# Reading the interface between a minibinder and endopeptidase La

The surface that the binder covered was mostly helical, a stretch of aromatic side chains interspersed with charged ones. It belonged to endopeptidase La from a Gammaproteobacteria bacterium, and the sequence used may represent just one domain of that protein.

Target sequence: MKAIQKELGEMEDGSNELDELQQKIEEVGMSKEAREKADAELKKLRMMSPMSAEATVVRNYIDWLVQVPWKKRSVYRKTYVKQKKYWKQITMAL

The starting design was a 68-residue minibinder with two helices: MSKKEFIKILERNVKSFKNHLDEVERVVEFIKEESDDKEAIRIAENALRETRADYLEFYAFLEEVKNA

The two are predicted to dock like this:
């Protein structure tokens, strides 16, 4: 099974790259709007010639978008909410 | 924990988030310089706008605690 999957990936130049990019898009925690755009661009990229100038532009956009540290924002917001609750409890207890 | 200790924690978090905001600003600037896709630029700008709003909200809370 693994040998067959590996051979298929080698027959379609860049297909492993695109699957890895899709997984990265799924993992970075993008906003809904950003996720929808990234998915649309990836769908277009899968249908393009991998050596075309168009594919390079699309790939670069997706690469930059996944580099935005989406998950860090979520961590800071969760921490902020906890800190506001703590402060409210402290001020109300007085 | 003391009010002074809480303020120091908030200050550290606001400073760390400012560094995060600076990184988002750089990425969005690259997208705007390198892309002709207006929708892609708008999405990147929305991410920056949301991050700036978060920073202002976190900073305002720090000031509220310091002035309490």
């Amino acid at each position: 099974m693994k040998a067959i999957q590996k051979e298929l990936g080698e027959m379609e130049d860049g297909s492993n790259e695109l699957d890895e990019l899709q997984q990265k898009i799924e993992e970075v925690g993008m906003s809904k709007e950003a996720r929808e755009k990234a998915d649309a661009e990836l769908k277009k990229l899968r249908m393009m010639s991998p050596m075309s100038a168009e594919a390079t532009v699309v790939r670069n956009y997706i690469d930059w978008l996944v580099q935005v540290p989406w998950k860090k924002r979520s961590v800071y917001r969760k921490t902020y909410v906890k800190q506001k609750k703590y402060w409210k409890q402290i001020t109300m207890a007085l | 924990m003391s009010k002074k200790e809480f303020i120091k924690i908030l200050e550290r978090n606001v400073k760390s988030f400012k560094n995060h905001l600076d990184e988002v600003e750089r990425v969005v600037e690259f997208i705007k310089e390198e892309s002709d896709d207006k929708e892609a630029i708008r999405i990147a700008e929305n991410a920056l706008r949301e991050t700036r709003a978060d920073y202002l909200e976190f900073y305002a809370f720090l000031e509220e605690v310091k002035n309490a």

In the starting complex, one end of the binder lay over the target's E33, A34, K37, Y61 and W64. Its middle crossed P69, W70, R73, Y76 and R77, and its two termini met near Y80, Q83, Y86 and W87.

Every structure here was predicted, and every effect rests on a model's scoring of the interface, with nothing measured. Each mutant was made from the incumbent, the best design up to that point, and compared with it.

## 1. I43->K

The binder's I43, in the second helix, rested against the target's E33, A34 and K37. With lysine there, the mutant came out behind in the prediction and was dropped. K43 found no stable partner, the binder shifted, and its D37 lost a salt bridge to target K37. A flexible, charged side chain probably suited this spot less than a compact nonpolar one.

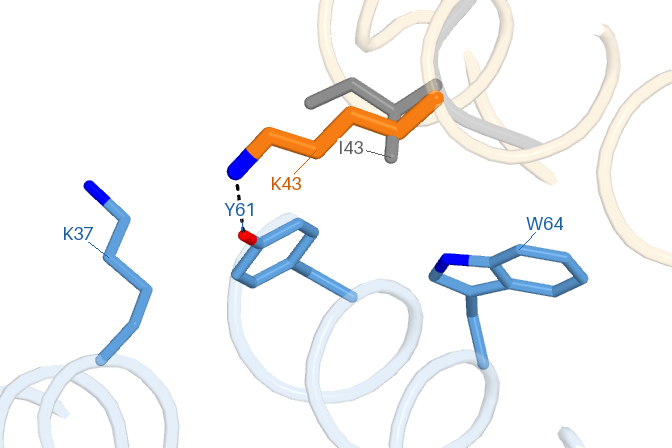
I43->K near target K37, Y61 and W64, with the old binder overlaid on the new pose, the old side chain gray, the new one orange and target residues blue. Each close-up shows one of several predicted models, with close polar atoms joined by dashes; only those that persist from model to model count as bonds in the text.

## 2. F30->Y

F30, in the binder's first helix, only grazed the target's W64. The tyrosine mutant was level by the score, so the incumbent stayed. Y30 did lie more fully against W64, but the added contact brought no evident benefit.

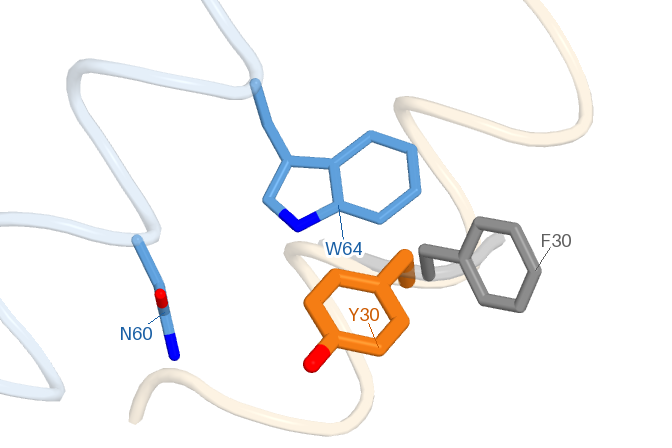
F30->Y beside target N60 and W64.

## 3. A40->L

A40, near the start of the binder's second helix, touched only the target's Y61. The leucine mutant was a far better predicted binder and became the incumbent. L40 reached W64 and L65 as well as Y61, and farther away the binder's H20 gained contacts with target K72 and Y76. The likely reason was that leucine filled hydrophobic space that alanine's single methyl group had left empty.

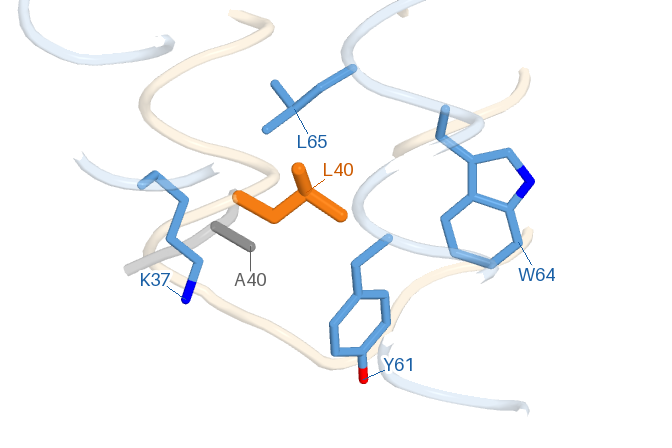
A40->L among target K37, Y61, W64 and L65.

## 4. D54->S

Midway along the binder's second helix, D54 formed salt bridges with the target's R73 and R77. Serine was inferior by the score and was not kept. S54 held neither arginine, and binder E57 lost its hydrogen bond to target Y80. Although binder E50 picked up R73, that apparently could not replace a carboxylate serving two positive charges at once.

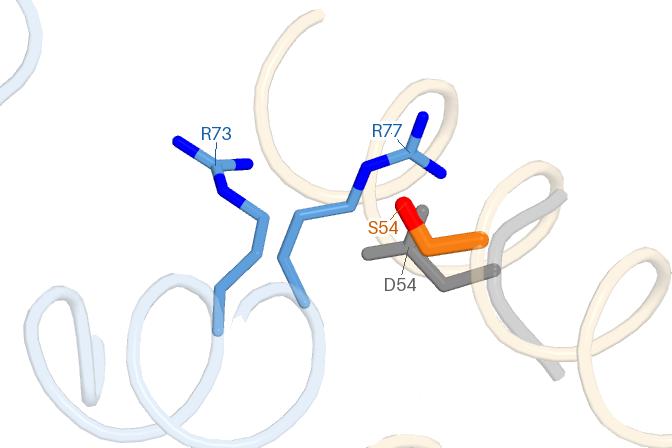
D54->S facing target R73 and R77.

## 5. D36->L and V65->I

D36, in the loop between the binder's helices, brushed the target's Y61, while V65, near the C-terminus, lay against target W87. The double mutant was a poorer predicted binder and was set aside. L36 had no lasting target contact, and I65 still touched W87, though binder A68 no longer did. An exposed leucine or a crowding isoleucine could have been responsible, but the two were not tested separately.

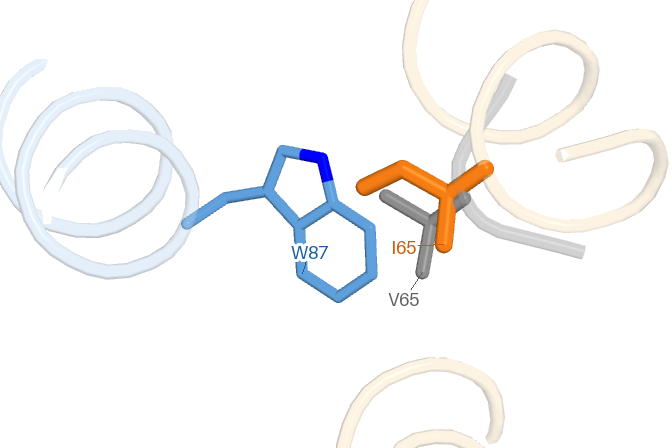
V65->I next to target W87.

## 6. E25->K and I43->P

E25, in the binder's first helix, had no persistent contact with the target, whereas I43 sat on target E33, A34 and K37. This mutant came out ahead in the prediction, and both substitutions were carried forward.

K25 also stayed clear of the target, and P43 kept all three of isoleucine's partners. Elsewhere, binder V27 gained contact with target W64, and I31 with Y61 and L65, while a few other contacts lapsed. Proline usually disrupts helices but is better tolerated near their beginnings, and its compact ring may have let the first helix settle differently. An indirect effect of K25 remained possible, so neither substitution could be credited alone.

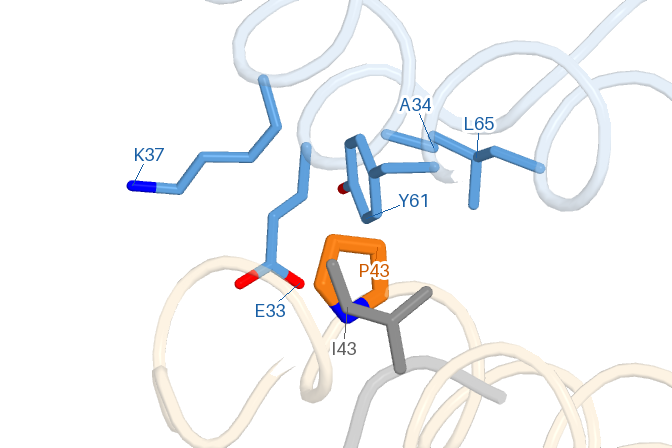
I43->P with target E33, A34, K37, Y61 and L65.

## 7. L10->V

L10, in the binder's first helix, leaned on the target's Q83. Valine left the prediction about even and was not adopted. The shorter side chain scarcely reached Q83, which suggested that this contact contributed little, although a new salt bridge from binder E50 to target R73 may have offset a loss.

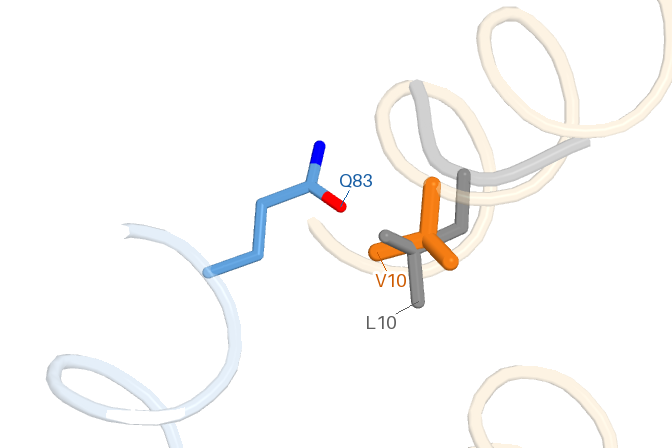
L10->V beside target Q83.

## 8. F61->M

The binder's F61, late in the second helix, nestled among the target's Y80, Q83, K84 and W87. The methionine mutant fell behind in the prediction and was discarded. M61 kept the first three partners but lost W87, and new salt bridges elsewhere did not make up the difference. A broad, rigid ring probably spanned the two target aromatics better than a narrow, flexible chain.

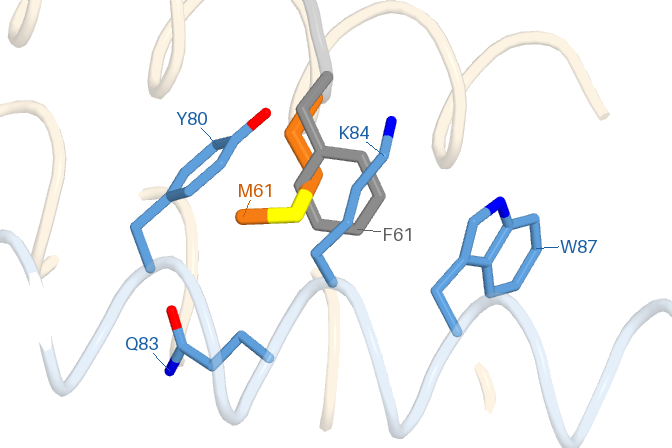
F61->M among target Y80, Q83, K84 and W87.

## 9. F30->H

In the incumbent, the binder's F30 now lay against the target's W64. Histidine proved superior by the score, and this mutant took over as the incumbent. H30 retained W64, and binder E34, one turn along, gained contact with target Y61. Perhaps a smaller ring left room for that approach, which tyrosine would not have done, but the contacts offered no firm explanation.

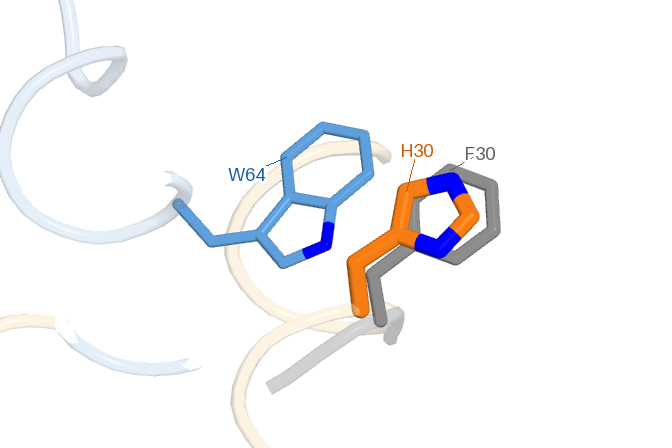
F30->H against target W64.

## 10. E39->N and E57->K

Both positions were in the binder's second helix. E39 formed a salt bridge with the target's K37 while sitting near the like-charged E33, and E57 paired with target R77 and both touched and hydrogen-bonded to Y80. The mutant was inferior by the score, and neither substitution was kept.

N39 hardly reached K37. K57 still touched Y80, but lost the hydrogen bond and put a positive charge beside R77. That repulsion was a plausible cause, though it could not be separated from the change at position 39.

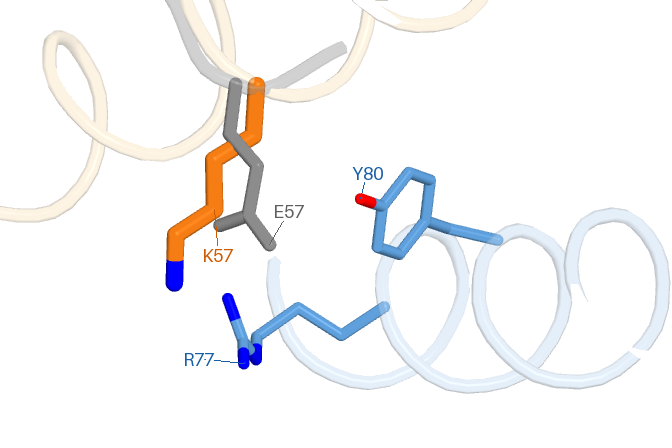
E57->K near target R77 and Y80.

## 11. L10->A and L40->V

The binder's L10 touched the target's Q83. L40 by now lay against target K37, E41 and Y61, with a backbone hydrogen bond to Y61. This pair came out far behind in the prediction and was rejected. A10 made only glancing contact with Q83, and V40 kept Y61 but lost K37 and E41. Since shortening position 10 to valine had been tolerated, suspicion fell on position 40, though this mutant alone could not settle it.

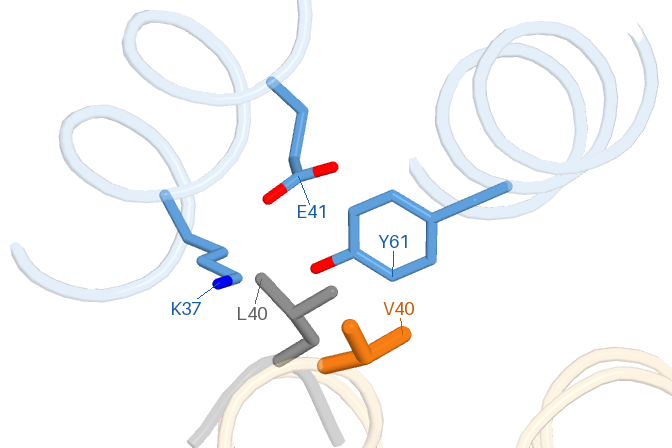
L40->V with target K37, E41 and Y61.

## 12. F6->A and F58->I

F6, in the binder's first helix, contacted the target's Q83, Y86 and W87, and F58, in the second, contacted Y76, R77 and Y80. Replacing both gave a poorer predicted binder, so the phenylalanines stayed. A6 retained only W87, and I58 only Y80. Each ring had covered several neighbors, and the lost packing probably explained the decline, although each position's share was unknown.

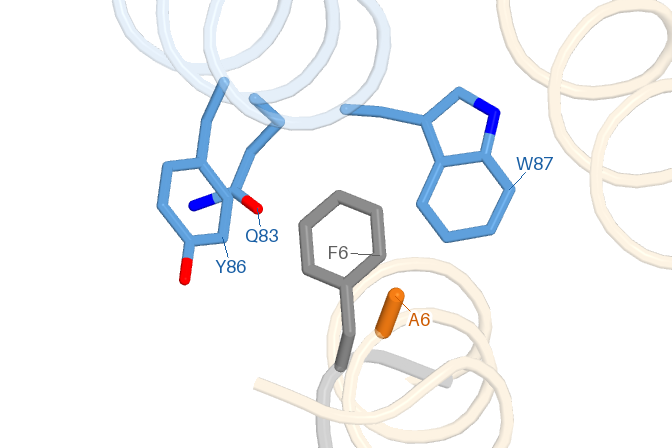
F6->A near target Q83, Y86 and W87.

## 13. L40->V

Here the only substitution was at the binder's L40, which contacted the target's K37, E41 and Y61. The mutant was far inferior by the score and was dropped. V40 again held only Y61, and binder E34 again lost its contact with that tyrosine. Valine alone was therefore enough for a large loss like that of mutant 11. Together with the alanine of the starting design, this suggested that the site needed leucine's reach as well as its hydrophobicity.

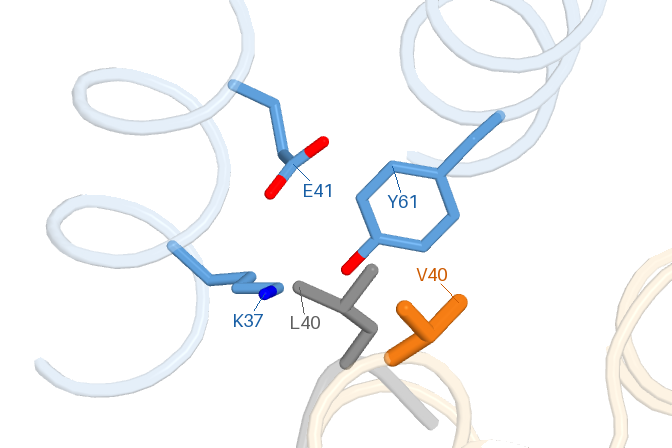
L40->V beside target K37, E41 and Y61.

## 14. P43->Y

The binder's P43 rested on the target's E33 and A34. Tyrosine made a much poorer predicted binder, and proline was retained. Y43 touched more target residues, namely A34, L65, V68 and W70, but the first helix changed partners: binder H20 lost target P69 and Y76, and V27 lost W64. The bulky ring seemed to have bought its own contacts by disturbing the rest of the interface.

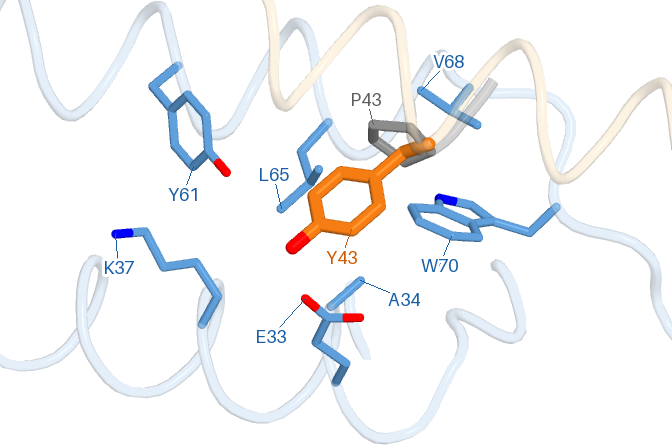
P43->Y with target E33, A34, K37, Y61, L65, V68 and W70, the old binder overlaid on the new pose.

## 15. E39->Q and R42->K

Early in the binder's second helix, E39 paired with the target's K37 and R42 with its E33, yet each also lay near the like-charged member of that target pair. The mutant was comparable by the score, and the incumbent stood. Q39 was almost out of reach of K37, and K42 touched E33 without a salt bridge. Attractions and repulsions disappeared together and may have roughly cancelled.

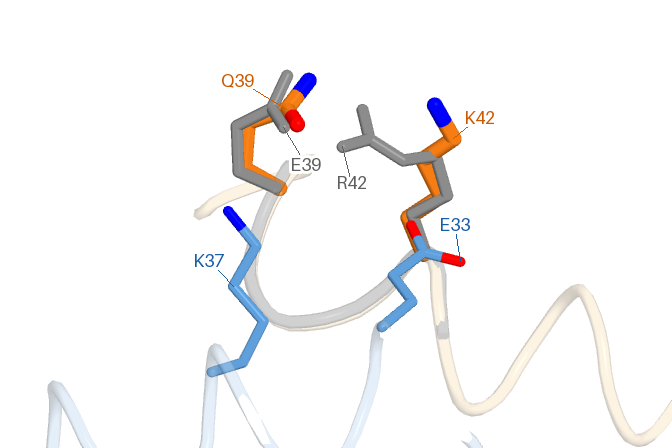
R42->K and E39->Q opposite target E33 and K37.

## 16. S16->Q

S16, in the binder's first helix, hydrogen-bonded to the target's Y76. The glutamine mutant drew level in the prediction and was not taken forward. Q16 only skimmed Y76, so the bond appeared dispensable, as is common where water can serve as an alternative partner.

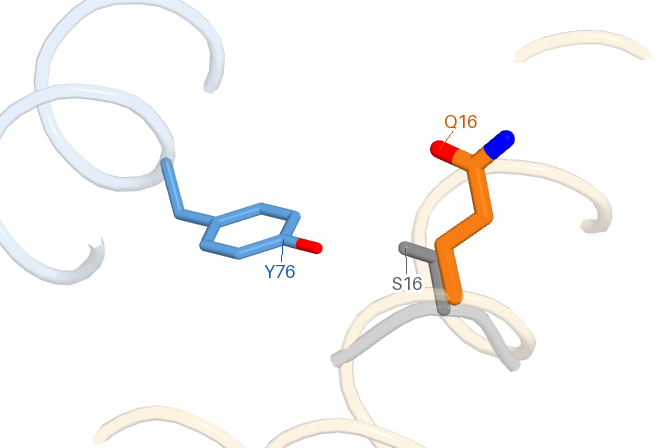
S16->Q beside target Y76.

## 17. E34->Q

At the end of the binder's first helix, E34 touched the target's N60 and Y61 and hydrogen-bonded to N60. Glutamine gave a similar predicted binder, leaving the incumbent in place. Q34 preserved all of these interactions, which suggested that shape and hydrogen bonding mattered here more than charge.

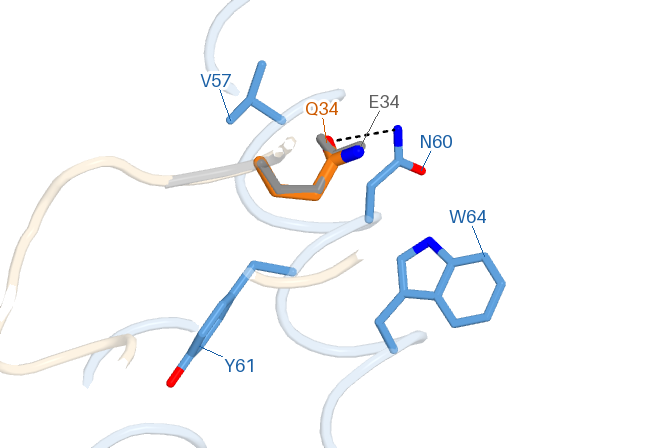
E34->Q among target V57, N60, Y61 and W64.

## The final design and the target's preferences

The best design overall was mutant 9, carrying E25->K, F30->H, A40->L and I43->P. It came out far ahead of the starting design, and its interface was predicted with confidence.

Final sequence: MSKKEFIKILERNVKSFKNHLDEVKRVVEHIKEESDDKELIRPAENALRETRADYLEFYAFLEEVKNA

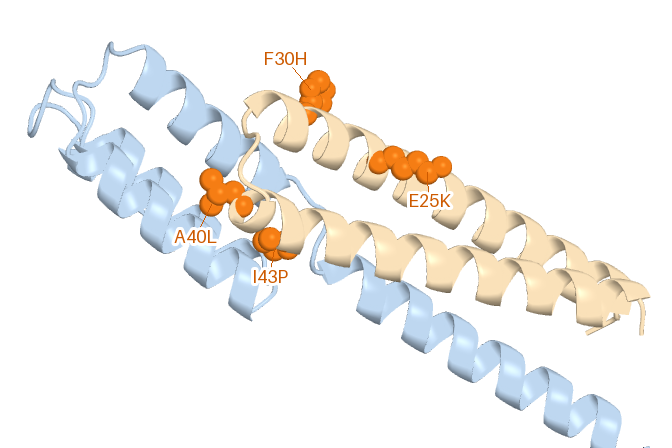
The whole final complex, with the target pale blue, the binder pale orange and the side chains that differ from the start as orange spheres.

Most clearly, the predictions favored leucine at binder position 40, against the target's Y61, where alanine and valine both fared much worse. Nearby, they favored histidine at 30 against target W64 and a compact nonpolar residue at 43 over target E33 and A34, with proline's advantage seen only alongside K25.

Along the rest of the interface, they favored aspartate at binder position 54 for the target's R73 and R77, and phenylalanine at 61 between target Y80 and W87. Paired substitutions gave weaker support for glutamate at 57 and phenylalanines at 6 and 58. Binder positions 10, 16, 34, 39 and 42 tolerated modest changes.

The things to avoid, on these predictions, were a short side chain at binder position 40, lysine or a bulky ring at 43, loss of the acid at 54 or the ring at 61, and probably a positive charge facing the target's R77.